The target is a GGDEF domain-containing protein from Dorea.

Target sequence: MRVFFYVKIYAFLSVSINHIEYFKGKYGILYTENILRKGVQILQESAKEDVKIRRVSENIFCFWLMEPVELELYIQQLKEAFRKKGEEEDLPFSSSIGAIYNNTIGKENIDELIDRCGKMRLLNEKHAEAEFSEGKMKML

Starting minibinder sequence: MPLEEFKEMIREAKENGRKIKKERYELDGETFILIYDEEAKDKNKAAAFVFKDGDQWYFAISYPEGESMMYPIDEDDAKFLLSQ

Predicted structure:
Amino acid sequence: MRVFFYVKIYAFLSVSINHIEYFKGKYGILYTENILRKGVQILQESAKEDVKIRRVSENIFCFWLMEPVELELYIQQLKEAFRKKGEEEDLPFSSSIGAIYNNTIGKENIDELIDRCGKMRLLNEKHAEAEFSEGKMKML
Amino acid sequence: MPLEEFKEMIREAKENGRKIKKERYELDGETFILIYDEEAKDKNKAAAFVFKDGDQWYFAISYPEGESMMYPIDEDDAKFLLSQ
């Protein structure tokens, strides 16, 4: 039944672009909007026809992966793209990620899975922002 | 499934006299327990969160660069991990 009329979603990611409040405070809003634009470019370039991206806030994005995927490899490629961009721009450009394979077999609401991804991403984000604020600016 | 690989990491650590460490994290009233081997050589499989959301337990590998992948686990596996 669901195979005929539903797009299969294989995995979800919640992704944040880190350090936005630091950039706003140090460089101002226009600079920060440019950083966000660069981050969106990375996310869009990592996404193809089989990935839907929804921006849920200024710096937070949700991904729906619509084909079978090696999730660990996908995440690593995304993190590498952010690392490369940070090197090119000489900025501590980074992201935080929570992810889950879609294991829904009629038991769970997809919104609940997305919420869990967001919680895990937020935990990672808080850890990253705490380390950044403590003056550990060079994470090379 | 990464859970079995993580269980094997725990067994190997204990066989080599290493202690498994646990740390408690609080986020918006929810508790996450990080379980890890500080001396592990393979950092990609050395740490994981265990937590409960509603009636479902989750296991989440904690990778070194701030990302996590979550897997549903049963209560027996959660209790095993938390007892380490």

Every structure and outcome here is a prediction, and none rests on a binding measurement.

## Design 1: Y63L and M70P

Two binder loop residues, Tyr63 and Met70, become leucine and proline. The starting baseline cannot be placed reliably on the target, so their contacts are unknown. The pair is computed to be unfavorable. The placement stays uncertain, and neither mutation can be blamed alone.

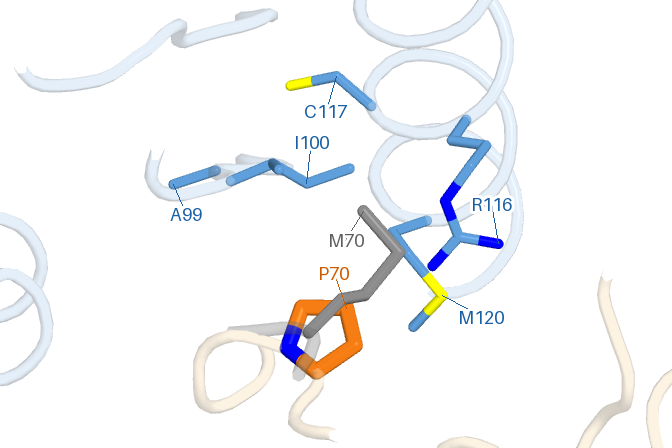
M70P near target Ile100, Arg116 and Met120, with the old side chain gray, the new one orange and target residues blue. The close-ups each come from a single predicted structure, whose polar contacts are dashed; the text goes by what most predictions agree on, which may be fewer bonds.

## Design 2: M69W

Met69, in the binder's fifth strand and also without known contacts, becomes tryptophan. This is expected to hurt. No dependable binding mode emerges to explain why, though the large ring may be hard to accommodate.

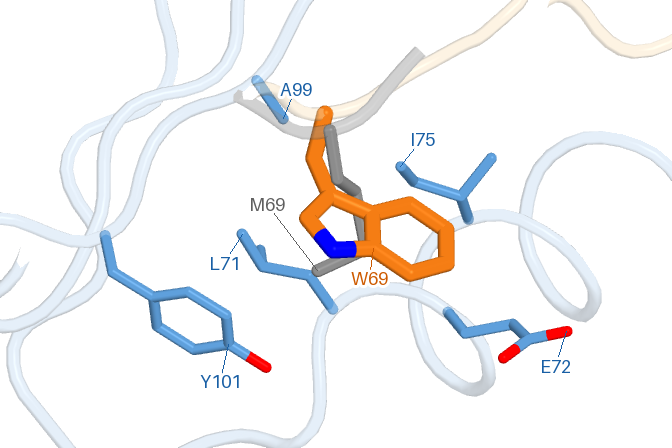
M69W beside target Leu71, Glu72 and Ile75.

## Design 3: E67R

On the same strand, arginine reverses the charge of Glu67, whose partners are undefined. The computed effect is roughly neutral, and the baseline stays. The binder's position remains unresolved.

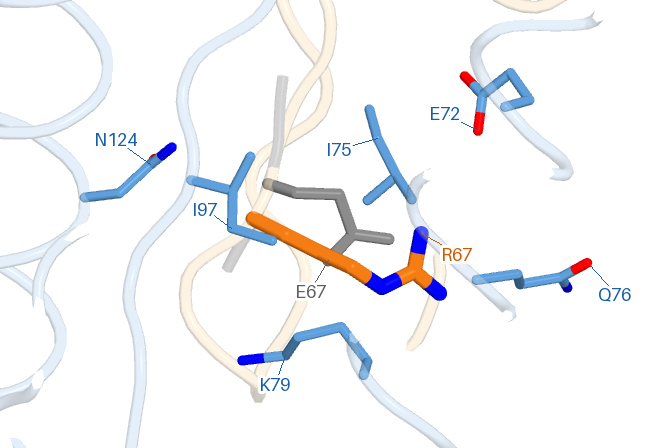
E67R with target Ile75, Gln76 and Lys79.

## Design 4: M70I

The binder's Met70, still without assignable contacts, becomes isoleucine. The mutation is expected to help and enters the baseline.

The binder now takes a well-defined position. Ile70 forms a backbone-to-backbone hydrogen bond with target Ala99 and rests against Ala99, Ile100, Arg116 and Met120. A stiffer, branched hydrophobic side chain probably suits this spot between a target strand and helix, and may steady the backbone pairing.

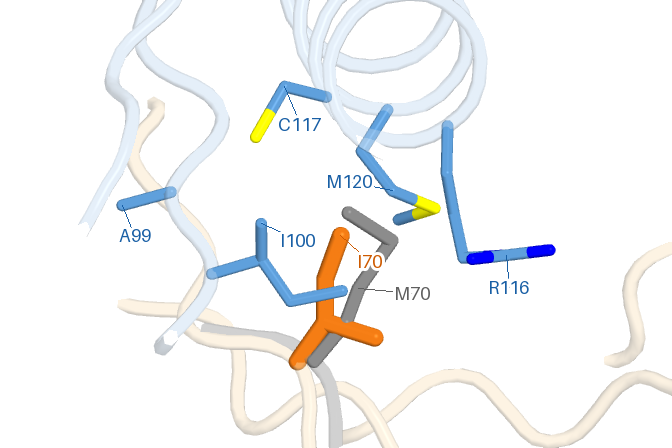
M70I among target Ala99, Ile100, Arg116 and Met120.

## Design 5: S68A

Alanine replaces Ser68, a fifth-strand binder residue that pairs with the backbone of target Ile97 and Ala99 and hydrogen-bonds to Asn124. The change is computed to be unfavorable, and the binding mode becomes uncertain again. Alanine lacks only the hydroxyl, which suggests that the bond to Asn124 matters.

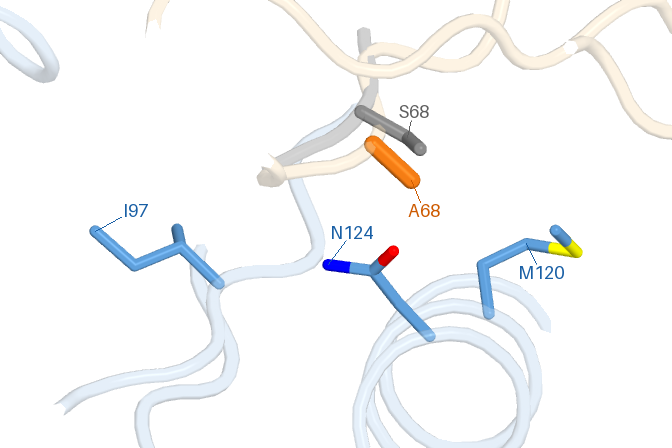
S68A facing target Ile97, Met120 and Asn124.

## Design 6: F49L and I70V

Phe49, on the binder's third strand, touches target Met120 and Leu123 and becomes leucine. Binder Ile70, lying against target Ala99, Ile100, Arg116 and Met120, becomes valine. Together they are expected to hurt badly, and no reliable placement survives. Both trim hydrophobic bulk around Met120 and may loosen the packing there, but their effects cannot be separated.

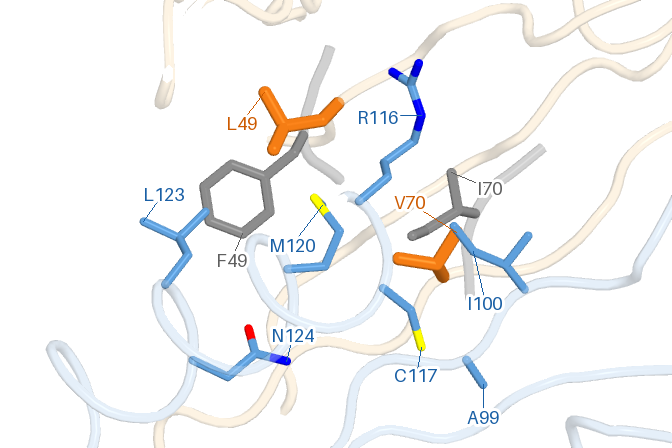
I70V and F49L with target Ile100, Arg116, Met120 and Leu123.

## Design 7: I70E

Glutamate takes the place of binder Ile70 beside target Ala99, Ile100, Arg116 and Met120. This is computed to be strongly unfavorable, leaving the complex poorly defined. Although Arg116 offers a potential charge partner, burying a carboxylate among otherwise nonpolar neighbors probably costs too much.

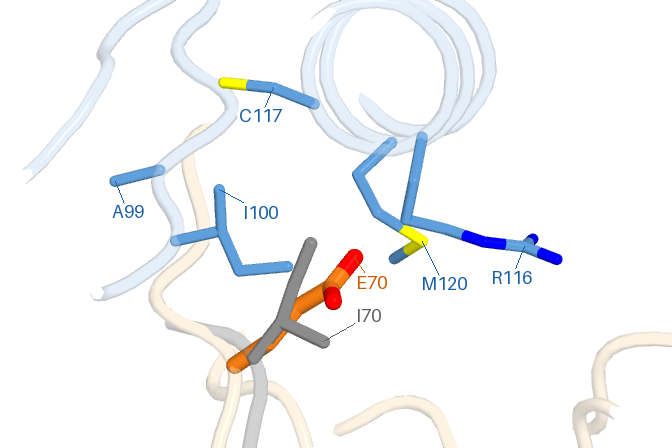
E70 from mutation I70E near target Ile100, Arg116 and Met120.

## Design 8: E67L

Binder Glu67, which lies against target Ile75, Lys79 and Ile97 and forms a salt bridge with Lys79, becomes leucine. The swap is expected to hurt. New contacts cannot be assigned, but leucine may give up the salt bridge without adding enough packing. Charge alone is a doubtful explanation, since E67R is neutral in the starting binder.

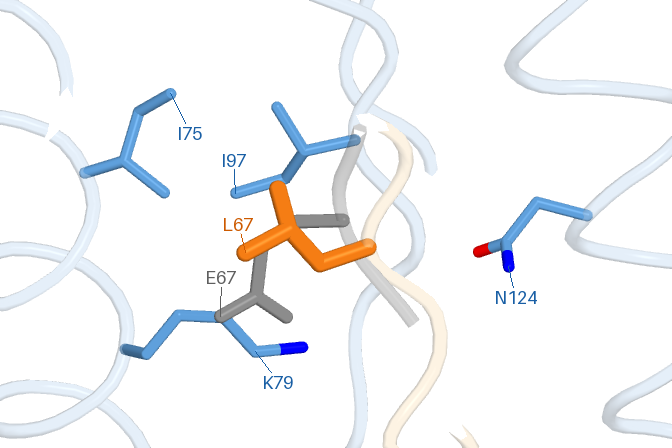
E67L beside target Ile75, Lys79 and Ile97.

## Design 9: M69K

Lysine replaces binder Met69, which touches Leu71, Glu72 and Ile75 on a target helix. The result is computed to be highly unfavorable, with no trustworthy binding mode. The two hydrophobic target residues probably tolerate a charge poorly, even with Glu72 nearby.

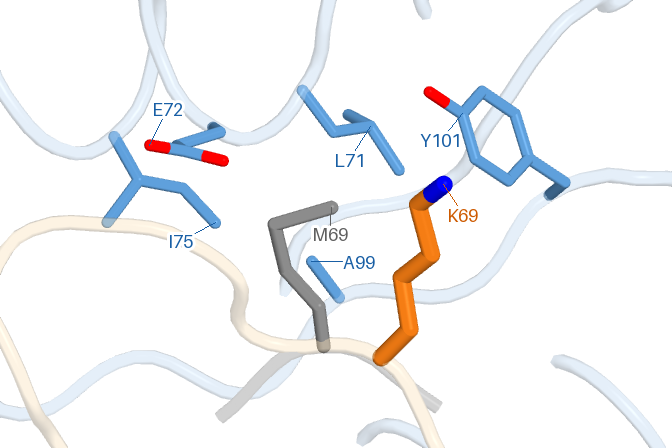
M69K with target Leu71, Glu72 and Ile75.

## Design 10: M69I

The same Met69, against target Leu71, Glu72 and Ile75, becomes isoleucine. This is expected to help greatly, and it joins M70I in the baseline.

Ile69 touches the same residues, so the contacts alone do not explain the gain. Beta-branched side chains favor strand conformations, and a compact, uncharged one may fit here better than methionine, lysine or tryptophan.

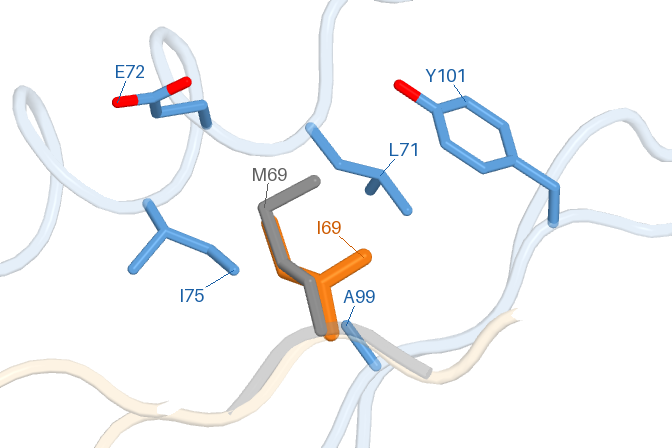
M69I alongside target Leu71, Glu72, Ile75 and Tyr101.

## Design 11: S68Y

Binder Ser68 becomes tyrosine. In this baseline the serine pairs with target Ile97 and Ala99, touches Met120 and hydrogen-bonds to Asn124. The mutation is computed to be very unfavorable.

Tyr68 keeps the Ala99 bond and leans on Met120 and Asn124, but the hydrogen bonds to Ile97 and Asn124 disappear. Elsewhere, binder Phe32 reaches target Lys119, while binder Lys45 loses its salt bridge to target Glu72. The ring probably crowds the site and disturbs the strand pairing.

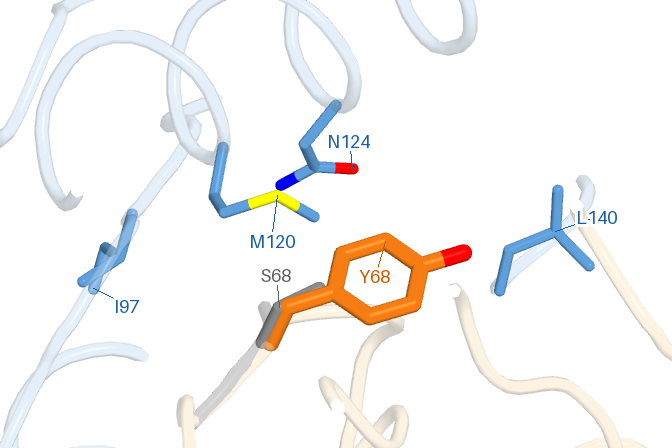
S68Y near target Ile97, Met120, Asn124 and Leu140.

## Design 12: S62R and E67F

Ser62, a binder loop residue with no lasting target contact, becomes arginine. Binder Glu67, touching target Ile75 and Ile97 and salt-bridged to Lys79, becomes phenylalanine. The pair is computed to be favorable, and both mutations are carried forward.

Arg62 lies against target His127 and hydrogen-bonds to it. Phe67 covers target Ile75, Gln76, Lys79 and Ile97, and its backbone takes over from binder Gly66 in bonding to target Asn124. Binder Phe32 and Ile69 gain contacts with target Lys119 and Tyr101, respectively. Broader packing and the His127 bond plausibly outweigh the lost salt bridges, to Lys79 and between binder Lys45 and target Glu72. This design cannot apportion the credit.

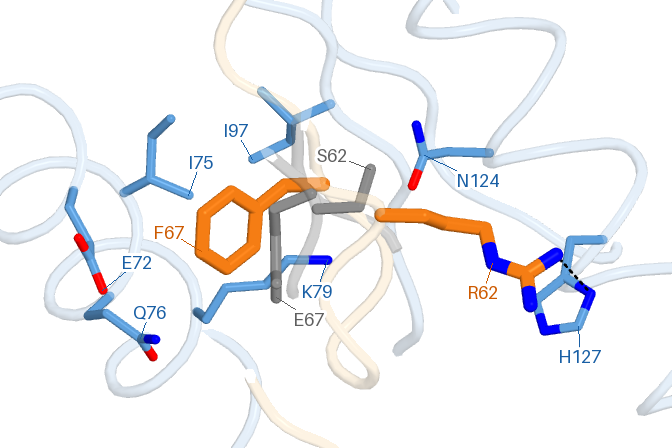
E67F and S62R with target Ile75, Gln76, Lys79, Ile97 and His127.

## Design 13: R62H

Histidine replaces binder Arg62, the partner of target His127. It is expected to hurt severely. His62 hydrogen-bonds to target Asn124 instead, while binder Phe67 loses its backbone bond to that residue and binder Phe32 leaves target Lys119. The shorter side chain may fail to reach His127 and compete for Asn124.

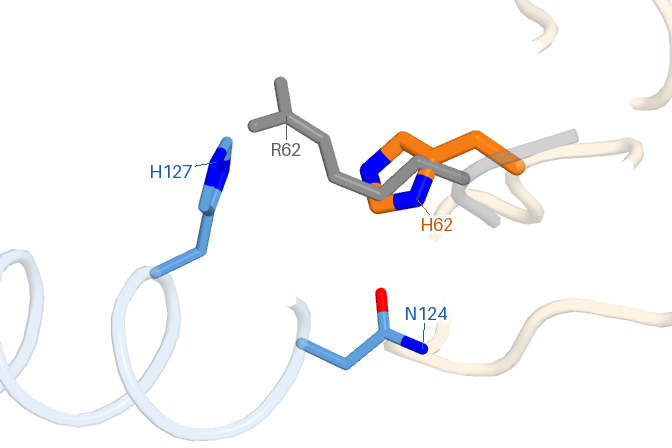
R62H beside target Asn124 and His127.

## Design 14: S68I

Binder Ser68, bonded to target Ile97, Ala99 and Asn124 and touching Met120, becomes isoleucine. The effect is computed to be strongly unfavorable.

Ile68 keeps its backbone pairing and the Met120 contact, but meets Asn124 without a hydrogen bond. Binder Arg62 shifts its bond from target His127 to Asn124, and binder Gly66 and Phe67 lose their backbone bonds to target Ile97 and Asn124, respectively. New bonds from binder Glu65 to target Gln76 and from binder Ile70 to target Tyr101 do not compensate. Taken with alanine and tyrosine, this suggests a need for both small size and a hydroxyl.

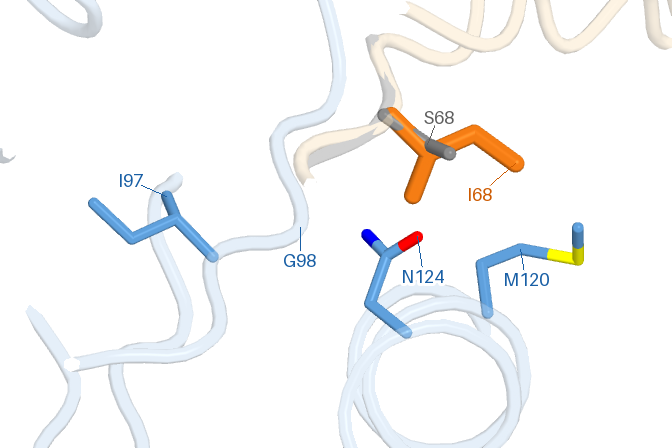
S68I among target Ile97, Gly98, Met120 and Asn124.

## Design 15: F32S and F67I

Phe32, on the binder's second strand against target Lys119, Met120 and Leu123, becomes serine. Binder Phe67, covering target Ile75, Gln76, Lys79 and Ile97, becomes isoleucine. The combination is expected to hurt a great deal.

Ser32 holds no stable contact, and Ile67 retains only Ile75 and Lys79. Binder Tyr58 also loses its hydrogen bond to target Glu108, and binder Ile69 its contact with target Tyr101. Reduced packing at both sites is the likely cause, in unknown proportions.

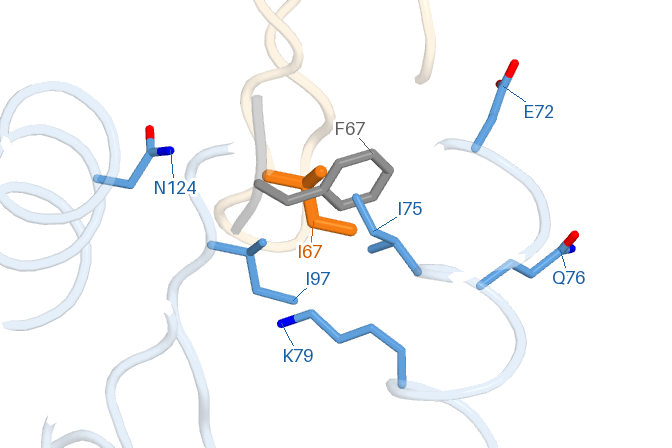
F67I facing target Ile75, Gln76, Lys79 and Ile97.

## Design 16: F67L

Leucine replaces binder Phe67, which spans target Ile75, Gln76, Lys79 and Ile97 and bonds through its backbone to Asn124. This is computed to be unfavorable. Leu67 reaches only Ile75 and Lys79, and binder Tyr63 loses contact with target Glu72. The single mutation supports a contribution from the ring itself, probably because it covers more surface.

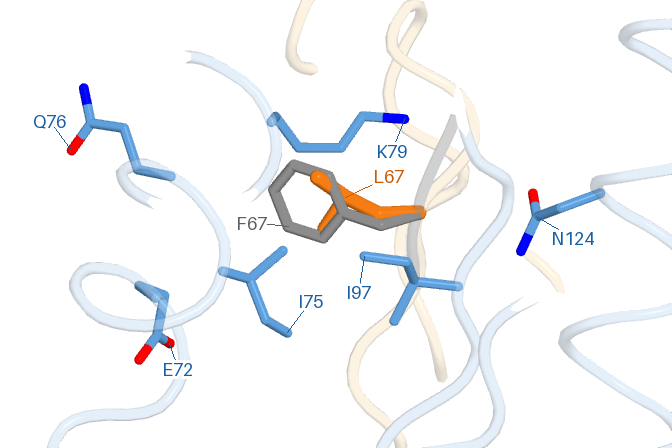
F67L with target Glu72, Ile75, Gln76, Lys79 and Ile97.

## The final baseline

Design 12 is the best overall, carrying S62R, E67F, M69I and M70I. Relative to the start, this set is computed to be highly favorable, and its interface is confidently predicted.

Final sequence: MPLEEFKEMIREAKENGRKIKKERYELDGETFILIYDEEAKDKNKAAAFVFKDGDQWYFAIRYPEGFSIIYPIDEDDAKFLLSQ

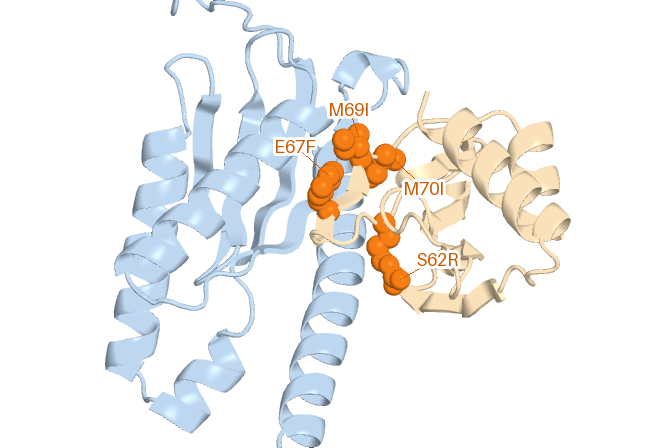
The final complex, with the target pale blue, the binder pale orange and side chains that differ from the start as orange spheres.

## What this target wants

The predictions favor a binder strand that pairs with the target's, using the backbone of Gly66, Ser68 and Ile70 against target Ile97 and Ala99. Along it, they prefer phenylalanine at 67 to span target Ile75 through Ile97's neighborhood, serine at 68 to bond with target Asn124, and isoleucines at 69 and 70 against target Leu71 and Met120, respectively. In the preceding binder loop, a long hydrogen-bond donor, Arg62, reaches target His127.

Binder Phe32 and Phe49 cover target Met120 and Leu123, and their rings appear worth keeping, though each is changed only in a pair. Salt bridges from binder Glu30 and Asp53 to target Lys119 and Arg116, respectively, are modelled but untested by mutation.

The predictions argue against lysine or tryptophan at binder position 69, glutamate at 70, removing the hydroxyl or adding bulk at 68, smaller aliphatic side chains at 67, and histidine at 62.